How does a small protein hold on to a surface where greasy side chains lie among charges and exposed backbone? It has to cover the nonpolar parts without leaving polar groups stripped of both water and partners. Our target, a flavin reductase like domain-containing protein from Actinomycetota, poses this problem to a helical minibinder of 65 residues.

The target: MPSPDPDTFRTAMASLPTGVTIVATSGDDGPAGATANAVTSLSIDPMLMLACLDRGSRTLLAVQAADRFSVSVLHDGQEGVARSFATKAPVAEKWAGVAWSERDGLPAIDDALLWVACDLQDVIAAGDHVILTGAVTDLATASGVPLVFHGGDYQPLG

The starting binder: SDQEKVEALNEFFLQVQDVGAKDGPGSPKYIAMREAFAETAERVLGEVTSPEMQRVVEKSMKRLA

The predicted pose of the binder on its target:
């Protein structure tokens, strides 16, 4: 059966609203991280997160080396963070331009609505992306309006 | 560079997984690719000097073992 073409698929997926996250880890030479919107809770028992990274992502190698990653869920005031971590800019420049701290040995974007620490469990090839699963070791929440990716653009929820 | 060698090896790691998913873990192709990966990974591990990149190689070997 014929599949839709890639441009049709890309346009159609804009109808699916997602949260916006930074998937990050601590590398030998400082933090690494990338914007990801294909992130979800996966399981309660055991507590697992699922996050997808581009197959060629620089952050992927860092996560594999560290065997750990964090997920920071962004609020509506953090569109600039989301855009910055979606680029190929030098890693040190990205982190110098954002308010962040280390929590439990992992990067935490300051003021994020949710921060989750994970021990890396699976690394699964899936087309042009890799699925990471992570066993949850810690989490923290904060109040705010979520940043949403929908219609090909960032916007606040509501 | 160490980075480039490990990036190439990681692509091979992911390709082995692609075959495992498509053909199943018992397929002769998958088994052969796992063996080729292990040999290539040992060679790359001997060539790279970055501790972080060495860790990526070692963990990839464990995941396919």
């Amino acid at each position: 059966m014929p599949s839709p073409d890639p441009d049709t698929f890309r346009t159609a997926m804009a109808s699916l609203p997602t949260g916006v996250t930074i998937v990050a880890t601590s590398g030998d030479d400082g933090p690494a991280g990338a914007t990801a919107n294909a992130v979800t809770s996966l399981s309660i028992d055991p507590m697992l997160m699922l996050a997808c990274l581009d197959r060629g992502s620089r952050t992927l190698l860092a996560v594999q080396a560290a065997d750990r990653f964090s997920v920071s869920v962004l609020h509506d005031g953090q569109e600039g963070v989301a855009r910055s971590f979606a680029t190929k800019a030098p890693v040190a420049e990205k982190w110098a331009g954002v308010a962040w701290s280390e929590r439990d040995g992992l990067p935490a974007i300051d003021d994020a609505l949710l921060w989750v620490a994970c021990d890396l469990q699976d690394v699964i090839a899936a087309g042009d992306h890799v699925i990471l699963t992570g066993a949850v070791t810690d989490l923290a929440t904060a109040s705010g309006v979520p940043l949403v990716f929908h219609g090909g653009d960032y916007q606040p929820l509501g | 560079s160490d980075q480039e060698k490990v990036e190439a090896l990681n692509e091979f790691f992911l390709q082995v997984q692609d075959v495992g998913a498509k053909d199943g873990p018992g397929s002769p192709k998958y088994i052969a690719m796992r063996e080729a990966f292990a040999e290539t990974a040992e060679r790359v591990l001997g060539e790279v000097t970055s501790p972080e990149m060495q860790r990526v190689v070692e963990k990839s070997m464990k995941r396919l073992a």

Every structure and every effect on binding here is computed with a model, not measured. Each mutant carries one substitution in the reference, the best design so far, and that substitution is kept only if the prediction improves.

## Asn10 to Thr

Asn10, on the binder's first helix, rests against target Leu61 and hydrogen bonds to Gln64. Is the mutant with Thr a better binder than the reference? No, the two are predicted to be on par. Thr only grazes target Leu60, Leu61 and Gln64, which suggests that the hydrogen bond is dispensable.

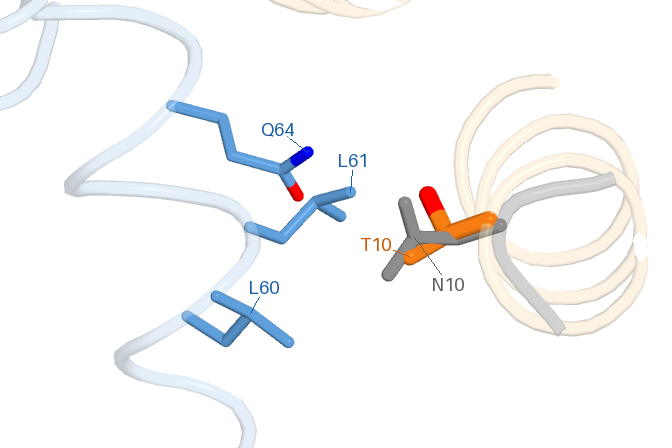
Asn10 to Thr near target Leu60, Leu61 and Gln64, with the old side chain gray, the new one orange and target residues blue. Throughout, dashed lines are the polar contacts of just the one model drawn; the text goes by what most predictions agree on, which may be fewer bonds.

## Glu11 to Gln

Next door, binder Glu11 forms a salt bridge with target Arg55. Can Gln be regarded as beneficial here? No, its predicted effect is inconsequential. Gln hydrogen bonds to the backbone of that same arginine, perhaps making up for the lost charge pair.

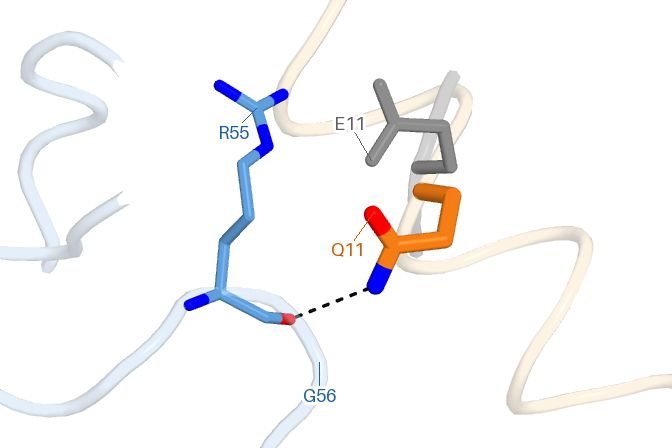
Glu11 to Gln, with target Arg55 and Gly56.

## Glu52 to Phe

On the binder's third helix, Glu52 lies against target Asp28, one negative charge beside another. Is Phe a favourable change? No, it is predicted to be unfavourable. The model cannot place this mutant with confidence, so we have no contacts to read. A large nonpolar ring may simply suit this charged loop poorly.

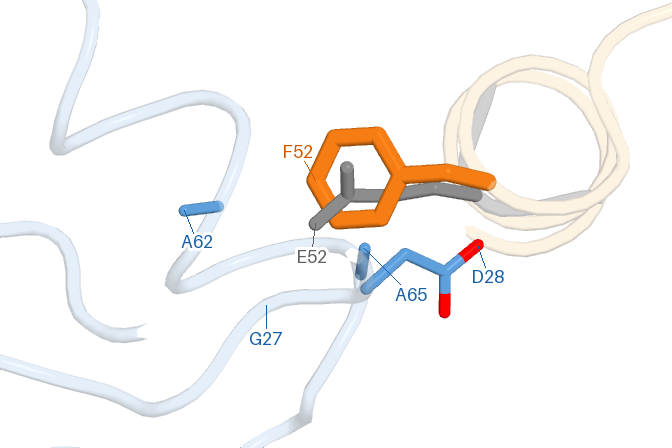
Glu52 to Phe, with target Gly27, Asp28, Ala62 and Ala65.

## Phe13 to Asn

Binder Phe13, in the first helix, leans on Val123 in a target strand. What does Asn do to binding? Predicted binding is reduced. Asn finds no lasting contact, and binder Asn10 slips off target Leu61. A small amide probably cannot replace the ring's nonpolar surface.

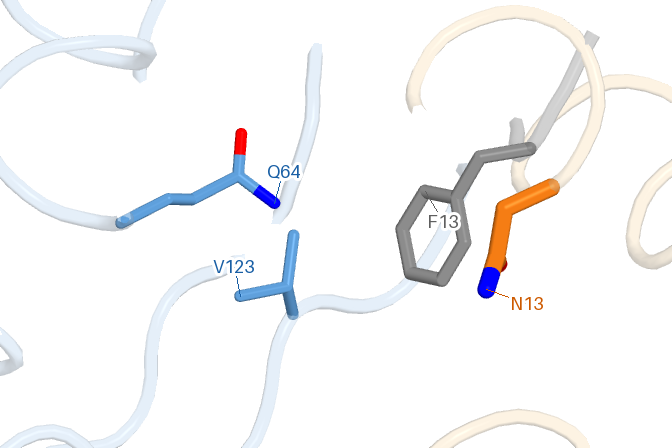
Phe13 to Asn, with target Gln64 and Val123.

## Gln15 to Leu

Binder Gln15, on the same helix, just brushes target Arg55. Does Leu make this a better binder? No, it is predicted to be no different. Leu makes no steady contact, as we might expect at the fringe. Elsewhere, binder Met53 meets target Leu61, while binder Asp18 loses its salt bridge to target Arg55.

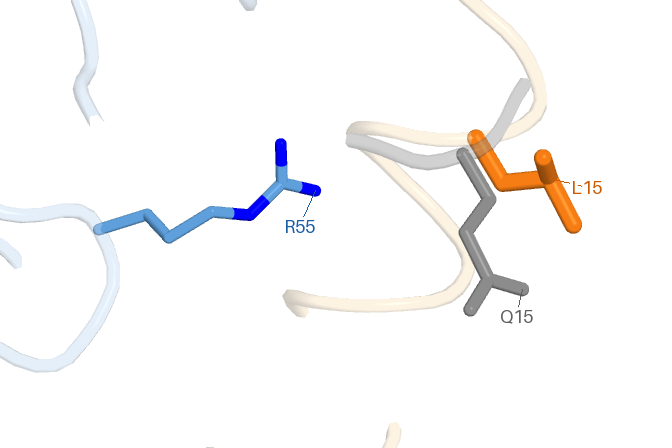
Gln15 to Leu, with target Arg55.

## Glu7 to Val

Glu7, early in the binder's first helix, lies against target Leu61. Would the Val mutant bind less well than the reference? No, about as well, the model predicts. Val hardly reaches the leucine, so neither the glutamate's charge nor its packing seems to contribute much.

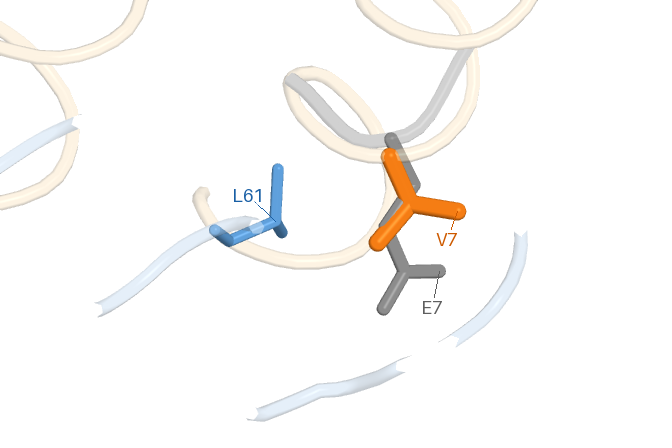
Glu7 to Val, with target Leu61.

## Leu14 to Gln

Binder Leu14, in the first helix, nestles against target Arg55, Ala125 and Val130. Is the Gln version the better binder? No, it is predicted to be poorer, and its placement is uncertain. Gln is similar in size but polar, and an amide taken out of water would probably find little to bond with against alanine and valine.

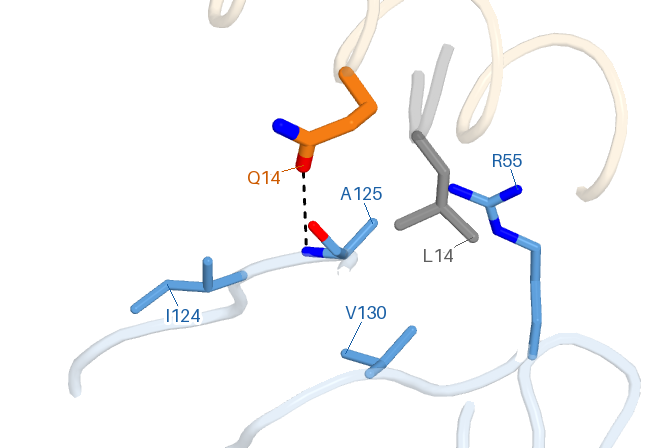
Leu14 to Gln, with target Arg55, Ile124, Ala125 and Val130.

## Val56 to Ile

Val56, in the binder's third helix, sits against Leu61 and Ala65 on a target helix. Is Ile, just one carbon larger, beneficial? No, it is predicted to be detrimental. No reliable arrangement of the complex emerges, so we can only suspect that the helices meet too closely for extra bulk.

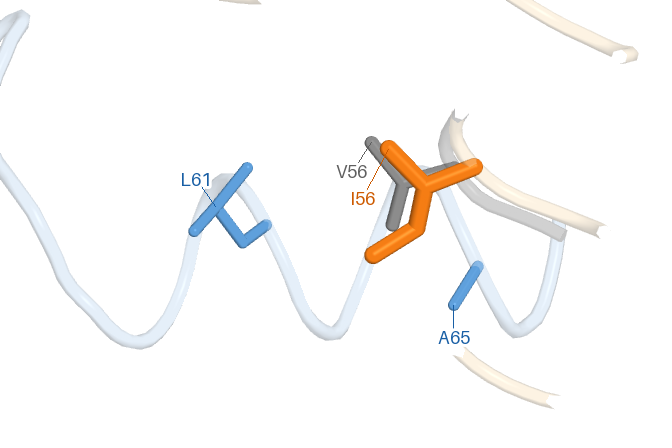
Val56 to Ile, with target Leu61 and Ala65.

## Glu7 to Arg

Return to binder Glu7, still lying against target Leu61. Is Arg a favourable change? Yes, the predicted gain is large, and this mutant becomes the reference. Arg hydrogen bonds to the backbone of Gly56 in a target loop. Since Val also removed the negative charge, to no effect, the benefit likely comes from a long donor reaching that backbone.

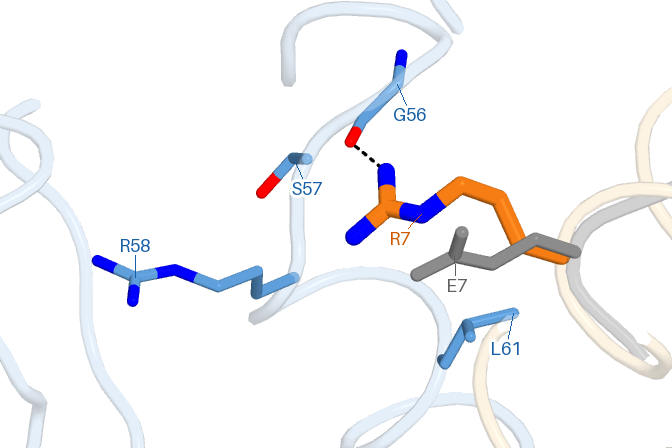
Glu7 to Arg, with target Gly56, Ser57, Arg58 and Leu61.

## Phe13 to Tyr

In this reference, binder Phe13 only skims target Gln64 and Val123. What follows if Tyr adds a hydroxyl to the ring? Predicted binding is greatly reduced. Tyr packs against Val123 and hydrogen bonds to its backbone, but other contacts go: binder Asn10 with target Leu61, binder Glu11 with target Arg55, and a backbone hydrogen bond between binder Glu52 and target Asp28. Accommodating the hydroxyl may shift the whole binder, so a new bond need not be a net gain.

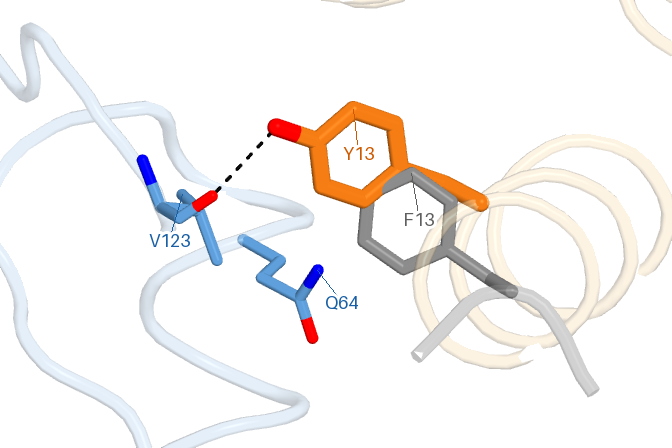
Phe13 to Tyr, with target Gln64 and Val123.

## Lys59 to Trp

Lys59, on the binder's third helix, lies against target Asp67 and forms a salt bridge with it. Does Trp make a better binder? Yes, it is predicted to, and the new reference carries both Arg7 and Trp59. Trp covers target Gln64, Leu120 and Val123 while hydrogen bonding to Asp67. Burying nonpolar surface while still serving the aspartate apparently outweighs the loss of the salt bridge and of hydrogen bonds from binder Glu52 and Arg63.

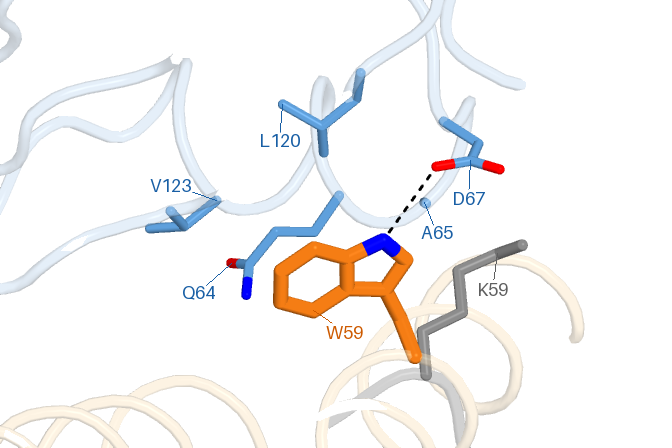
Lys59 to Trp, with target Gln64, Ala65, Asp67, Leu120 and Val123.

## Asn10 to Gln

Binder Asn10 still touches target Leu61 and hydrogen bonds to Gln64. Would Gln, the same amide on a longer stalk, bind less well? Yes, less well by prediction. It keeps both interactions, so the contacts do not explain the loss. The extra length may be awkward to fit.

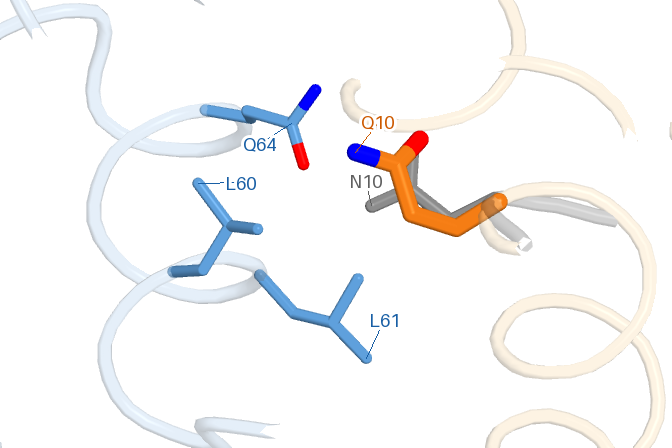
Asn10 to Gln, with target Leu60, Leu61 and Gln64.

## Asn10 to His

Now put His in place of that same asparagine, beside target Leu61 and Gln64. Is this a better binder than the reference? No, it is predicted to be far poorer. His presses on target Leu60, Leu61 and Gln64 and keeps the hydrogen bond, but binder Val56 loses touch with Gln64. Taken with Thr and Gln, this suggests a cramped spot where larger side chains act as wedges.

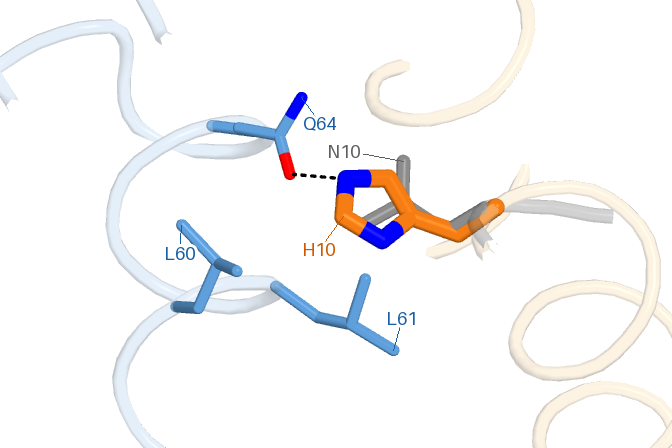
Asn10 to His, with target Leu60, Leu61 and Gln64.

## Leu14 to Phe

Binder Leu14 still occupies its place against target Arg55, Ala125 and Val130. Is Phe beneficial? Yes, the model predicts a benefit, and Phe14 joins Arg7 and Trp59 in the reference. The ring lies across target Val123, Ala125 and Val130, and binder Arg7 and Met53 settle onto target Leu61. Some contacts go, including the salt bridge from binder Asp18 to target Arg55. Together with the Gln result, this points to a patch that rewards broad nonpolar cover.

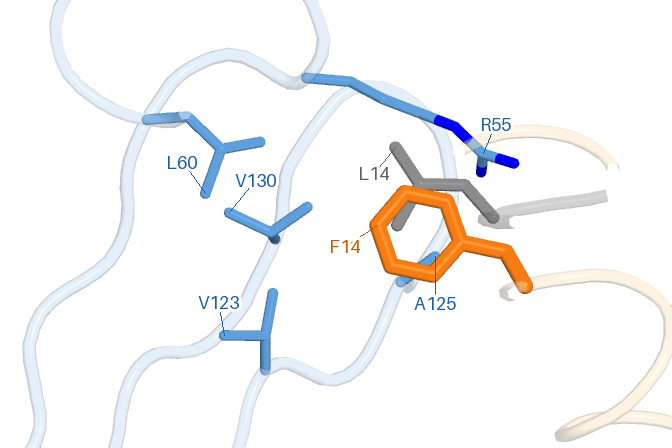
Leu14 to Phe, with target Arg55, Leu60, Val123, Ala125 and Val130.

## Tyr30 to Ser

Tyr30, on the binder's second helix, has no stable contact with the target. Is Ser a favourable change? It is predicted to be neutral, neither helpful nor harmful. Ser makes no contact either, so the position probably has little say in the interface.

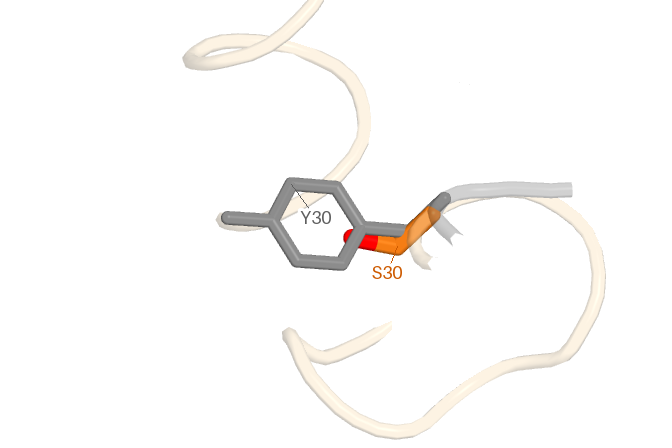
Tyr30 to Ser, with no target residue close enough to be drawn.

## Gln3 to Arg

Gln3, at the start of the binder's first helix, rests on target Leu61. What is the consequence of Arg here? Predicted binding is unaltered. Arg barely meets the leucine and, unlike Arg7, gains no hydrogen bond. Positive charge without a partner seems to add nothing here.

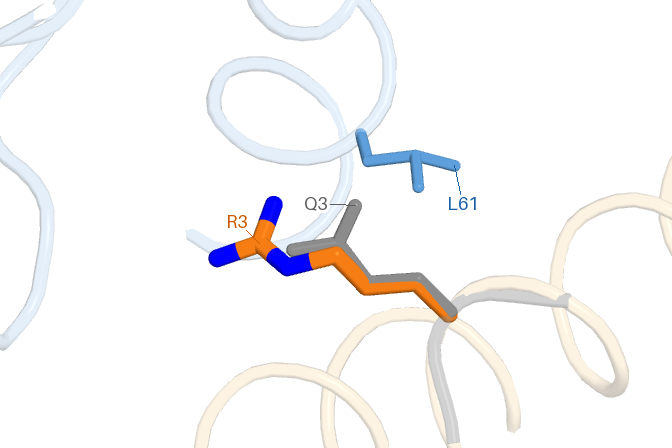
Gln3 to Arg, with target Leu61.

## Trp59 to Arg

Binder Trp59 now covers target Gln64, Asp67, Leu120 and Val123, and hydrogen bonds to the aspartate. Does Arg make a better binder? No, a worse one is predicted. Arg touches Asp67 and hydrogen bonds to the backbone of target Ala65, but gives up the packing on Gln64, Leu120 and Val123. As with Lys, a flexible cation seems a poor substitute for a broad ring.

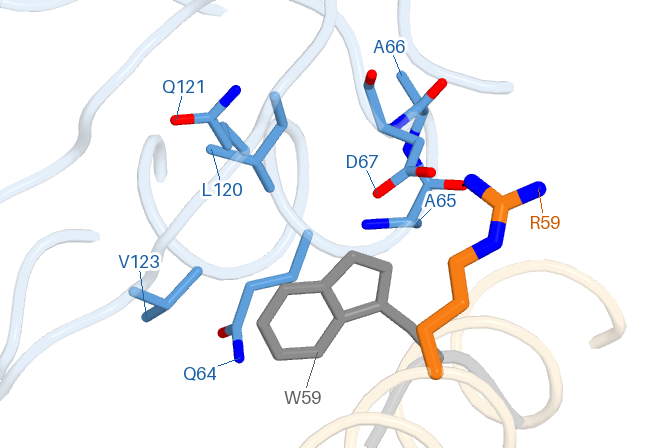
Trp59 to Arg, with target Gln64, Ala65, Asp67, Leu120 and Val123.

## What this target wants

The best design combines Glu7 to Arg, Lys59 to Trp and Leu14 to Phe. It is predicted to bind far better than the start, and the model is confident of its interface.

Its sequence: SDQEKVRALNEFFFQVQDVGAKDGPGSPKYIAMREAFAETAERVLGEVTSPEMQRVVEWSMKRLA

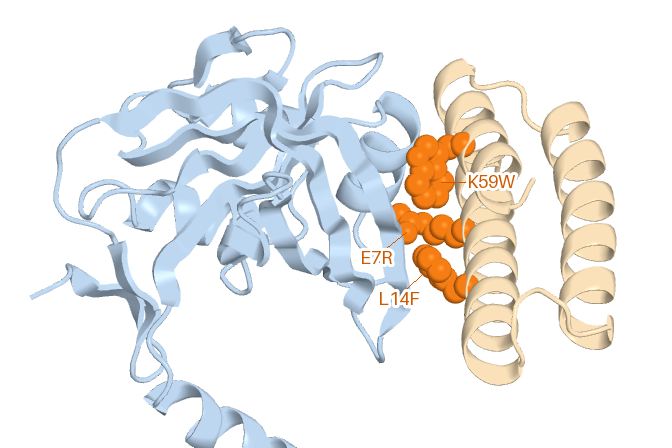
The whole final complex, with the target pale blue, the binder pale orange and the side chains that differ from the start as orange spheres.

So what do the predictions favour? The binder's first and third helices carry the interface. Position 14 wants a large nonpolar side chain over target Val123, Ala125 and Val130. Position 59 wants a broad ring that covers target Leu120 and Val123 while hydrogen bonding to Asp67. Position 7 wants a long donor that reaches the backbone of target Gly56.

Around these, the predictions favour a compact residue at binder position 10, Val at 56 against target Leu61 and Ala65, and Phe at 13. The binder's own Arg55 and Arg63 pair with target Asp28 and Asp122, though no mutant tests them. Binder positions 3, 11, 15 and 30 tolerate the changes tried.

The changes to avoid, by these predictions, are extra bulk at 10 or 56, a small amide or an added hydroxyl at 13, a polar side chain at 14, Phe at 52, and a flexible cation in place of the ring at 59.